A minibinder against a putative phosphoglycerate mutase

The starting design was a 74-residue minibinder that laid two helices against a putative phosphoglycerate mutase from Micrococcaceae. All structures and outcomes here were predicted by a model, and none was checked by experiment.

Target sequence: MKLLMIRHGQTPSNVMGALDTAAPGAPLDETGLLQAAGLVNRLENEEVGSLYASPLIRARMTAEPLATTRKLALNERDGLRELAAGELEMRNDKESLLAYYSVFMRWLTGDLAARLPGGESGSAALRRFTSVIEELEAQDPGAATVVSHGAMLMVWTRAMASNVSLDFIRTAPLSNAGVLALEGSMSKGWVVSSWDGTKLD

Starting design: MSVRRKTIPYPKDEPLDDLFDRVVDVAWDGRAALRVTPDGDDELLLEEVGPPTRESLFYAFLRAFIAWLERQAQ

A model of the two together, with the target as the first chain:
């Protein structure tokens, strides 16, 4: 199948650097709204399929122009939410950011037991996201689109796509409203064909 | 204080969190985006490459983390 994965547009929390991971979250700012509207033209030649989004407001707002233009139902799924900051929610101090990114890096290398206090393990995060991918594949094996969050998308694609190495991720930005294009299935495996505008083989 | 270039130690077998503490101290105090590269057997070169971005800490950590992984394999 073809799977599009989209990072939500910009929010005030992205500008402040705060760990904004819990629902409902910050809404898109003015830049984020322009990014969301721009997806309509950027994806005009892509098969979007069924449309899913994280329940966080910023993800739903990012999906809304596509849903409206394509006349698609927007299916919210809790499994698509960001990596939980736990007790560090909304922090932006040096120590909190260090702790969050340390756990994130451990997950990227397969230390899936790592977690923040009050947070989730990497195994739990991957399982919840994967359950959504299994559901959408079963309902529409042709194409689907999910709107989710930067860290969650990086961790999932690192774990599931055969052509995404740590060396690649080191140089591969995932912008707000950035689009990852994947081909494959849960049974055959996944390959990233495009990462935020960069083609992969 | 602004940091333009600095070397920090990353000896073999050190815990990853200790390296991250040193990298984040340079990035935070310098208010800068950093390039992180190995410089010899047990030092990293941290170079200021521009003003901070929203993802400056993430990429500094990712570059340091890859250097640390390569160090452990030696």
């Amino acid at each position: 199948m073809k799977l599009l994965m989209i990072r939500h547009g910009q929010t005030p929390s992205n500008v402040m650097g705060a760990l904004d991971t819990a629902a409902p979250g910050a809404p898109l700012d003015e830049t984020g709204l322009l990014q969301a509207a721009g997806l309509v033209n950027r994806l005009e030649n892509e098969e979007v399929g069924s449309l899913y989004a994280s329940p966080l407001i910023r993800a739903r707002m990012t999906a809304e122009p596509l849903a409206t233009t394509r006349k698609l139902a927007l299916n919210e799924r809790d499994g698509l939410r960001e990596l939980a900051a736990g007790e560090l929610e909304m922090r932006n101090d040096k120590e909190s950011l260090l702790a969050y990114y340390s756990v994130f890096m451990r997950w990227l290398t397969g230390d899936l037991a790592a977690r923040l206090p009050g947070g989730e393990s990497g195994s739990a995060a991957l399982r919840r996201f994967t359950s959504v991918i299994e559901e959408l594949e079963a309902q529409d094996p042709g194409a689907a689109t999910v709107v989710s969050h930067g860290a969650m998308l990086m961790v999932w694609t690192r774990a599931m796509a055969s052509n995404v190495s740590l060396d690649f991720i080191r140089t591969a930005p995932l912008s707000n409203a950035g689009v990852l294009a994947l081909e494959g299935s849960m049974s055959k495996g996944w390959v990233v064909s495009s990462w935020d505008g960069t083609k992969l083989d | 204080m602004s940091v333009r270039r600095k070397t920090i130690p990353y000896p073999k077998d050190e815990p990853l969190d200790d390296l991250f503490d040193r990298v984040v101290d340079v990035a935070w105090d310098g208010r800068a985006a950093l390039r992180v590269t190995p410089d010899g057997d047990d030092e990293l070169l941290l170079e200021e490459v521009g003003p901070p971005t929203r993802e400056s800490l993430f990429y500094a950590f990712l570059r340091a983390f890859i250097a640390w992984l390569e160090r452990q394999a030696q």

The binder's first helix ran along the target helix bearing Lys94, Leu98 and Arg106. Its second helix lay between that same stretch, near Tyr101 and Met105, and the target's surface around Arg170. Each mutant was made from the best design so far, which we will call the baseline, and was compared with it.

We begin with F58L, in the binder's second helix, where Phe58 nestled against the target's Tyr101, Phe104, Met105 and Met154. The binder with F58L was predicted to be a weaker hit than the baseline and was set aside. The model could not place it on the target with confidence, so we can only infer that the shorter, branched leucine fitted this hydrophobic patch poorly.

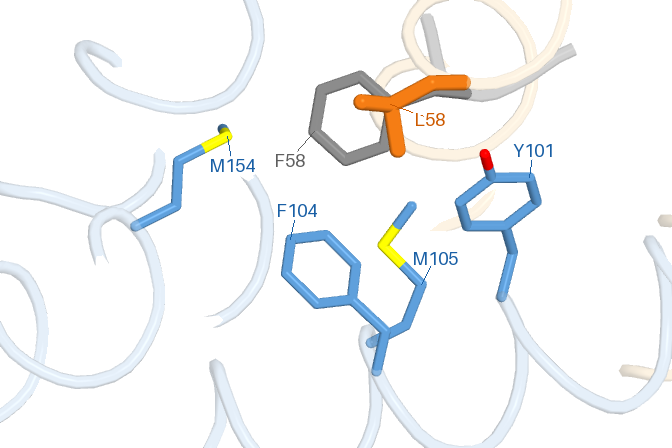
F58L beside the target's Tyr101, Phe104, Met105 and Met154, with the old side chain in gray, the new one in orange and target residues in blue. Each close-up shows one of several predicted models, with close polar atoms joined by dashes; the text follows the consensus of the predictions, so the two can differ.

R63E changed a second-helix arginine that rested against the target's Arg170. The prediction was a better binder, and this mutant became the baseline. Glu63 formed a salt bridge with Arg170, so the gain probably came from turning two neighboring positive charges into an attracting pair.

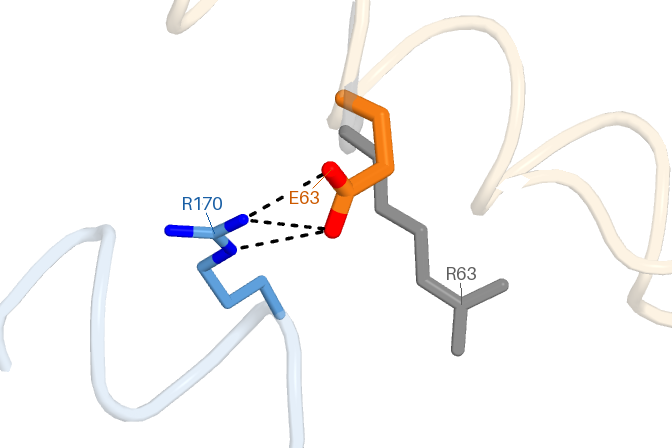
R63E beside the target's Arg170.

In the first helix, D17L replaced an aspartate that hydrogen-bonded to the target's Ser102 and formed a salt bridge with its Arg106. Our model suggested that D17L hindered recognition of the target, so Asp17 stayed. Leu17 only grazed Ser102, while the binder's Tyr59 shifted from the target's Arg170 and Ala172 to Pro173. A hydrophobic side chain was likely a poor match for the polar, positively charged spot facing position 17.

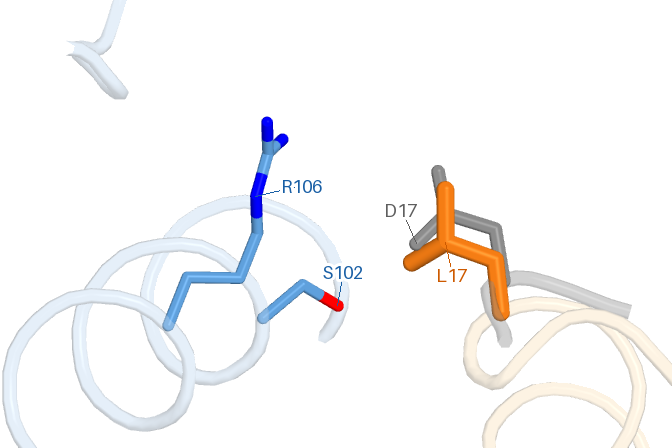
D17L with the target's Ser102 and Arg106.

Next door, L16W put tryptophan in place of a leucine that just brushed the target's Arg106. In comparison to the baseline, this mutant showed a loss of predicted affinity and was dropped. No reliable bound arrangement emerged. The large ring may have been hard to accommodate at the edge of the interface, but there were no contacts to confirm that.

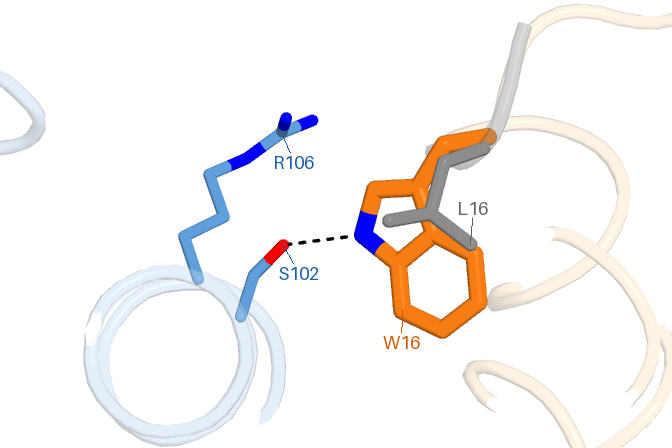
L16W near the target's Ser102 and Arg106.

D21R reversed the charge of a first-helix aspartate that had only glancing contact with the target's Leu98. In the prediction, the D21R mutant looked like a far better binder than the baseline, and the mutation was carried forward alongside R63E. Arg21 formed a salt bridge with the target's Glu95 and lay against Leu98, which the binder's Phe20 no longer contacted. Arginine plausibly served twice over, offering a positive tip to the acid and a long hydrocarbon stem to the leucine.

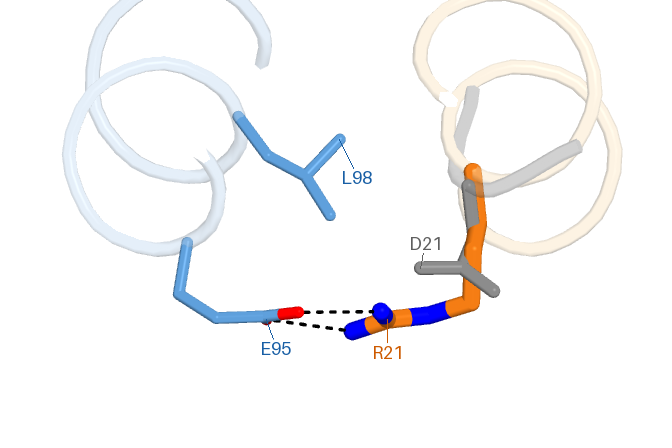
D21R with the target's Glu95 and Leu98.

One turn along, V24E replaced a valine that sat against the target's Lys94 and Leu98. Against the baseline, its predicted binding was far weaker, and valine was retained. Glu24 kept both neighbors and added a hydrogen bond to the backbone of Leu98, but the binder's Phe58 and Phe61 lost touch with the target's Ile169 and Met105, respectively. The cost of partly burying a charge probably outweighed the new bond.

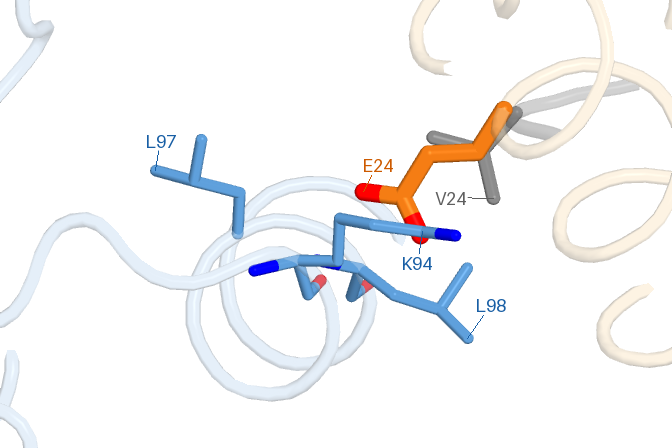
V24E with the target's Lys94, Leu97 and Leu98.

I66L exchanged a second-helix isoleucine, in contact with the target's Leu166 and Arg170, for its isomer. The binder with I66L was computed to be a far weaker hit than the baseline and was discarded. Leu66 touched the same residues, although the binder's Tyr59 lost its hydrogen bond to the backbone of the target's Ala172. The position of the side chain's branch may have mattered, but the contacts did not explain so large a drop.

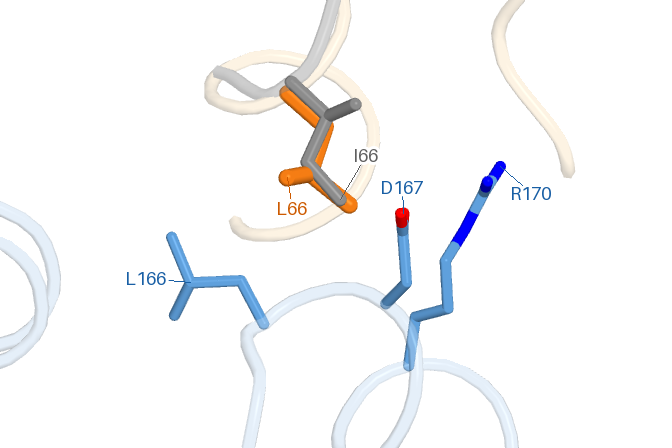
I66L beside the target's Leu166, Asp167 and Arg170.

F20L removed a first-helix ring that leaned on the target's Ser102 and Met105. The prediction was essentially no change in binding, and Phe20 stayed. Leu20 contacted the target's Leu98 and Ser102, while the binder's Phe58 parted from the target's Ile169, and its Phe61 from Met105. A smaller hydrophobic residue could apparently find a different but comparable fit.

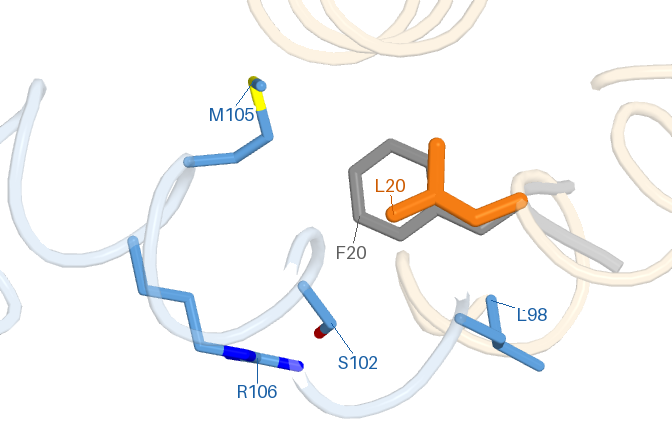
F20L with the target's Leu98, Ser102, Met105 and Arg106.

Y59V shortened a second-helix tyrosine that lay against the target's Arg170 and hydrogen-bonded to the backbone of Ala172. Our model suggested that Y59V did not appreciably affect recognition, so the baseline stood. Val59 hardly reached the target's Arg170 and Pro173, but the binder's Glu55 and Phe58 both settled against that proline, perhaps compensating for the missing ring.

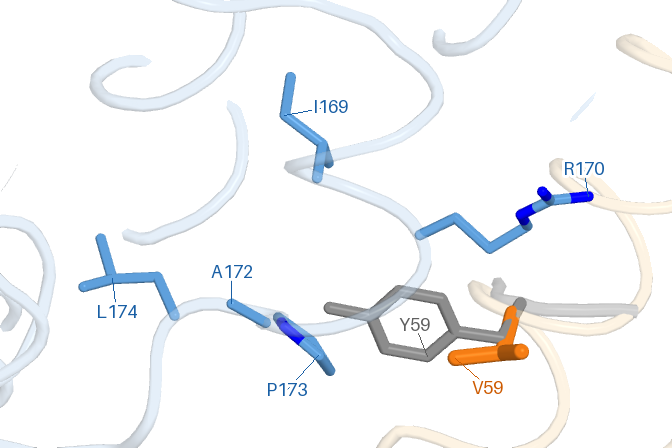
Y59V near the target's Arg170, Ala172 and Pro173.

F61M altered a second-helix phenylalanine that touched the target's Leu98, Tyr101 and Met105. Compared with the baseline, the binder carrying F61M showed a gain in predicted affinity, and the mutation joined R63E and D21R. Met61 kept Leu98 and Tyr101 but gave up Met105. Elsewhere, the binder's Asp29 gained a salt bridge with the target's Lys94, and its Phe58 lost contact with Ile169. Flexible methionine may have let the two helices seat more comfortably than the rigid ring allowed.

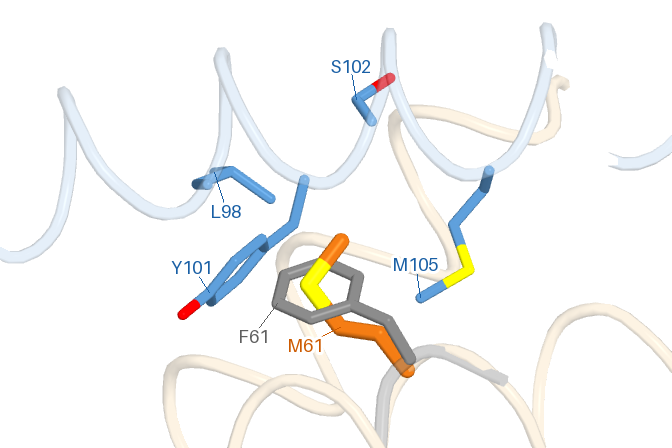
F61M with the target's Leu98, Tyr101, Ser102 and Met105.

W28N replaced a first-helix tryptophan that spread across the target's Asp93, Lys94 and Leu97. As modelled, this mutant looked like a far worse binder than the baseline and went no further. Asn28 reached only Lys94, and that lysine's salt bridge with the binder's Asp29 disappeared. The binder's Arg54 picked up contacts with the target's Asn14 and Asn176, but these apparently could not replace the broad surface of the tryptophan.

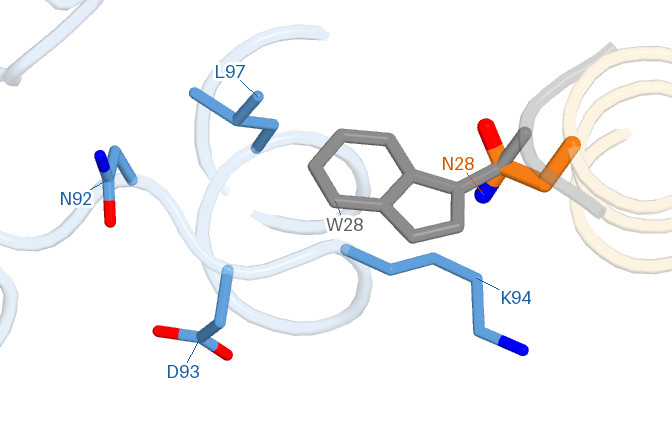
W28N beside the target's Asn92, Asp93, Lys94 and Leu97.

L16P returned to the first-helix leucine that skimmed the target's Arg106. Against the baseline, predicted binding was about equivalent, and leucine stayed. Pro16 made similarly faint contact, while the binder's Asp17 lost its hydrogen bond to the target's Ser102, and its Met61 drew away from Leu98. Together with L16W, this suggested a position that contributed little directly but had limited room for bulk.

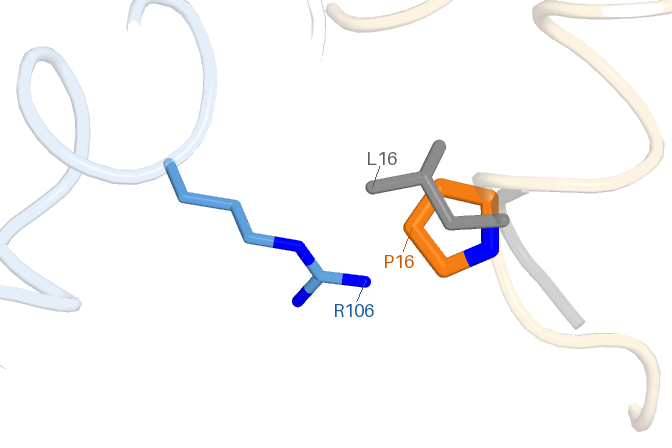
L16P near the target's Arg106.

F58Y added a hydroxyl to the second-helix ring lodged among the target's Tyr101, Phe104, Met105 and Met154. The binder with F58Y was predicted to be a comparable hit to the baseline and was not adopted. Tyr58 kept all of those partners except Met154, and the binder's Tyr59 came away from the target's Arg170. Keeping the aromatic ring presumably preserved enough of the packing.

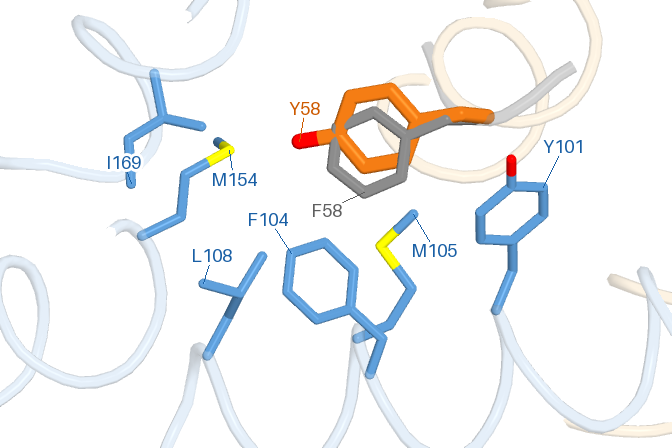
F58Y among the target's Tyr101, Phe104, Met105 and Met154.

Y59W enlarged the neighboring tyrosine, which in this baseline rested on the target's Arg170. The computed result was no real change in binding, so tyrosine remained. Trp59 covered the target's Arg170, Ala172 and Pro173, while the binder's loop residue Arg54 traded a hydrogen bond with the target's Gln10 for contact with Asn14. Since valine had fared similarly, size seemed to matter little at position 59.

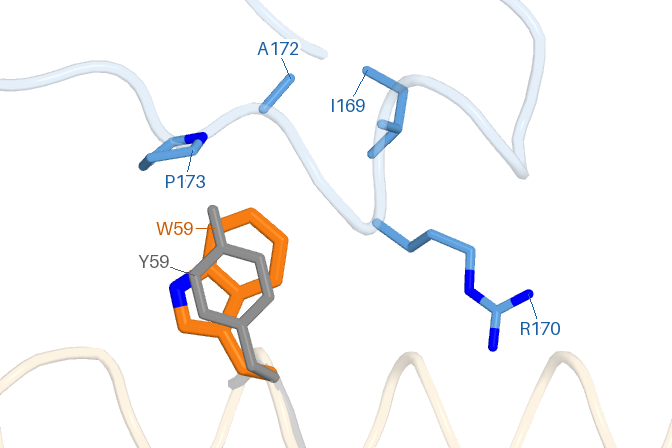
W59 in the Y59W mutant with the target's Ile169, Arg170, Ala172 and Pro173.

F58M put a flexible chain in place of the ring that met the target's Tyr101, Phe104, Met105 and Met154. Our model suggested that F58M left recognition about the same, and Phe58 was kept. Met58 held on to Tyr101 and Phe104 only, and the binder's Leu57 lost contact with Tyr101. A ring therefore seemed dispensable. Unbranched methionine may have adapted to this patch in a way that leucine could not.

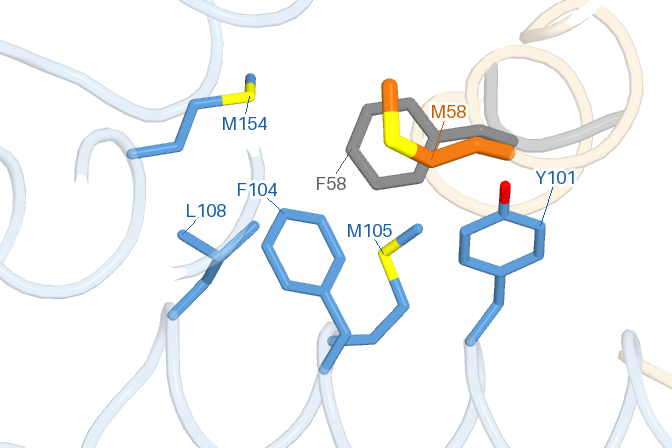
F58M among the target's Tyr101, Phe104, Met105 and Met154.

D17E lengthened the first-helix acid that had a hydrogen bond to the target's Ser102 and a salt bridge to Arg106. In comparison to the baseline, the mutant showed about the same predicted affinity and was not taken up. Glu17 lost both interactions and merely grazed Arg106. Set beside D17L, this suggested that an acidic or polar character mattered more here than those particular bonds.

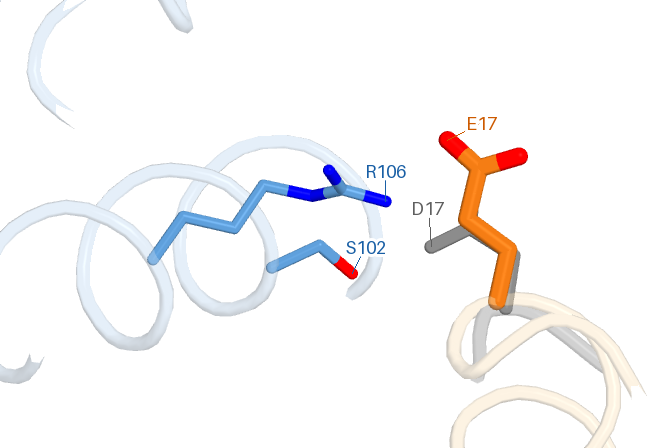
D17E with the target's Ser102 and Arg106.

E63D shortened the second-helix glutamate that lay along the target's Arg170 and paired with its charge. In the model, the E63D mutant looked like neither a better nor a worse binder than the baseline, so Glu63 stayed. Asp63 preserved both the packing and the salt bridge. On the binder, Arg35 came close to the like-charged target Arg170, Arg54 met the target's Asn14, and Asp17 lost its bond to the target's Ser102. Charge probably counted for more than length at position 63.

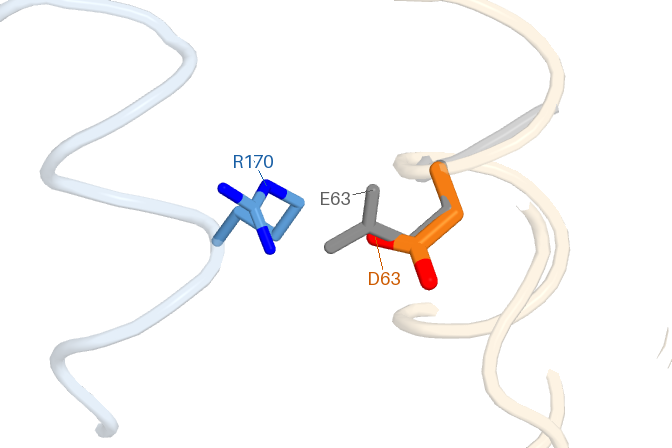
E63D beside the target's Arg170.

The best design overall carried R63E, D21R and F61M. It was predicted to bind far better than the starting design, and its interface was modelled with confidence.

Final design: MSVRRKTIPYPKDEPLDDLFRRVVDVAWDGRAALRVTPDGDDELLLEEVGPPTRESLFYAMLEAFIAWLERQAQ

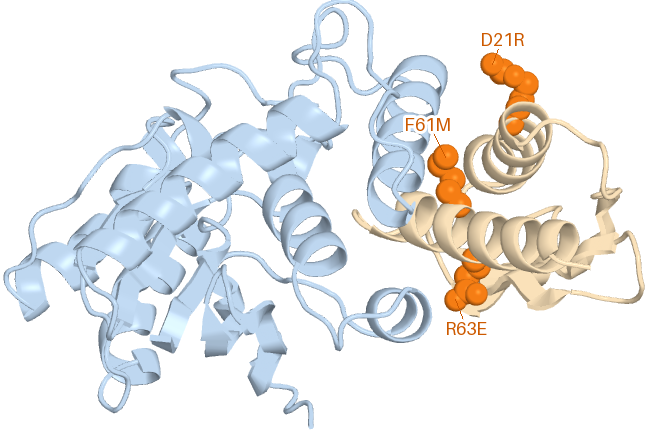
The whole final complex, with the target in pale blue, the binder in pale orange and the side chains changed by D21R, F61M and R63E as orange spheres.

So what did this target want from a binder? The predictions favored a hydrophobic center flanked by complementary charges. On the binder's first helix, that meant nonpolar Val24 and broad Trp28 over the target's Lys94, Leu97 and Leu98, with phenylalanine or leucine at position 20. On the second, it meant an aromatic residue or methionine at 58 against the target's Tyr101 and Phe104, methionine at 61, and isoleucine at 66 beside the target's Leu166. Position 59 accepted both small and large side chains.

Around that center, the predictions favored arginine at binder position 21 for the target's Glu95, either acid at 63 for its Arg170, and either acid at 17 near its Arg106. The binder's Asp25 and Asp29 also paired with the target's Lys94, though neither was varied. The choices to avoid, by these predictions, were like charges facing the target at 21 and 63, glutamate at 24, a small polar residue such as asparagine at 28, tryptophan at 16, and leucine at 17, 58 or 66.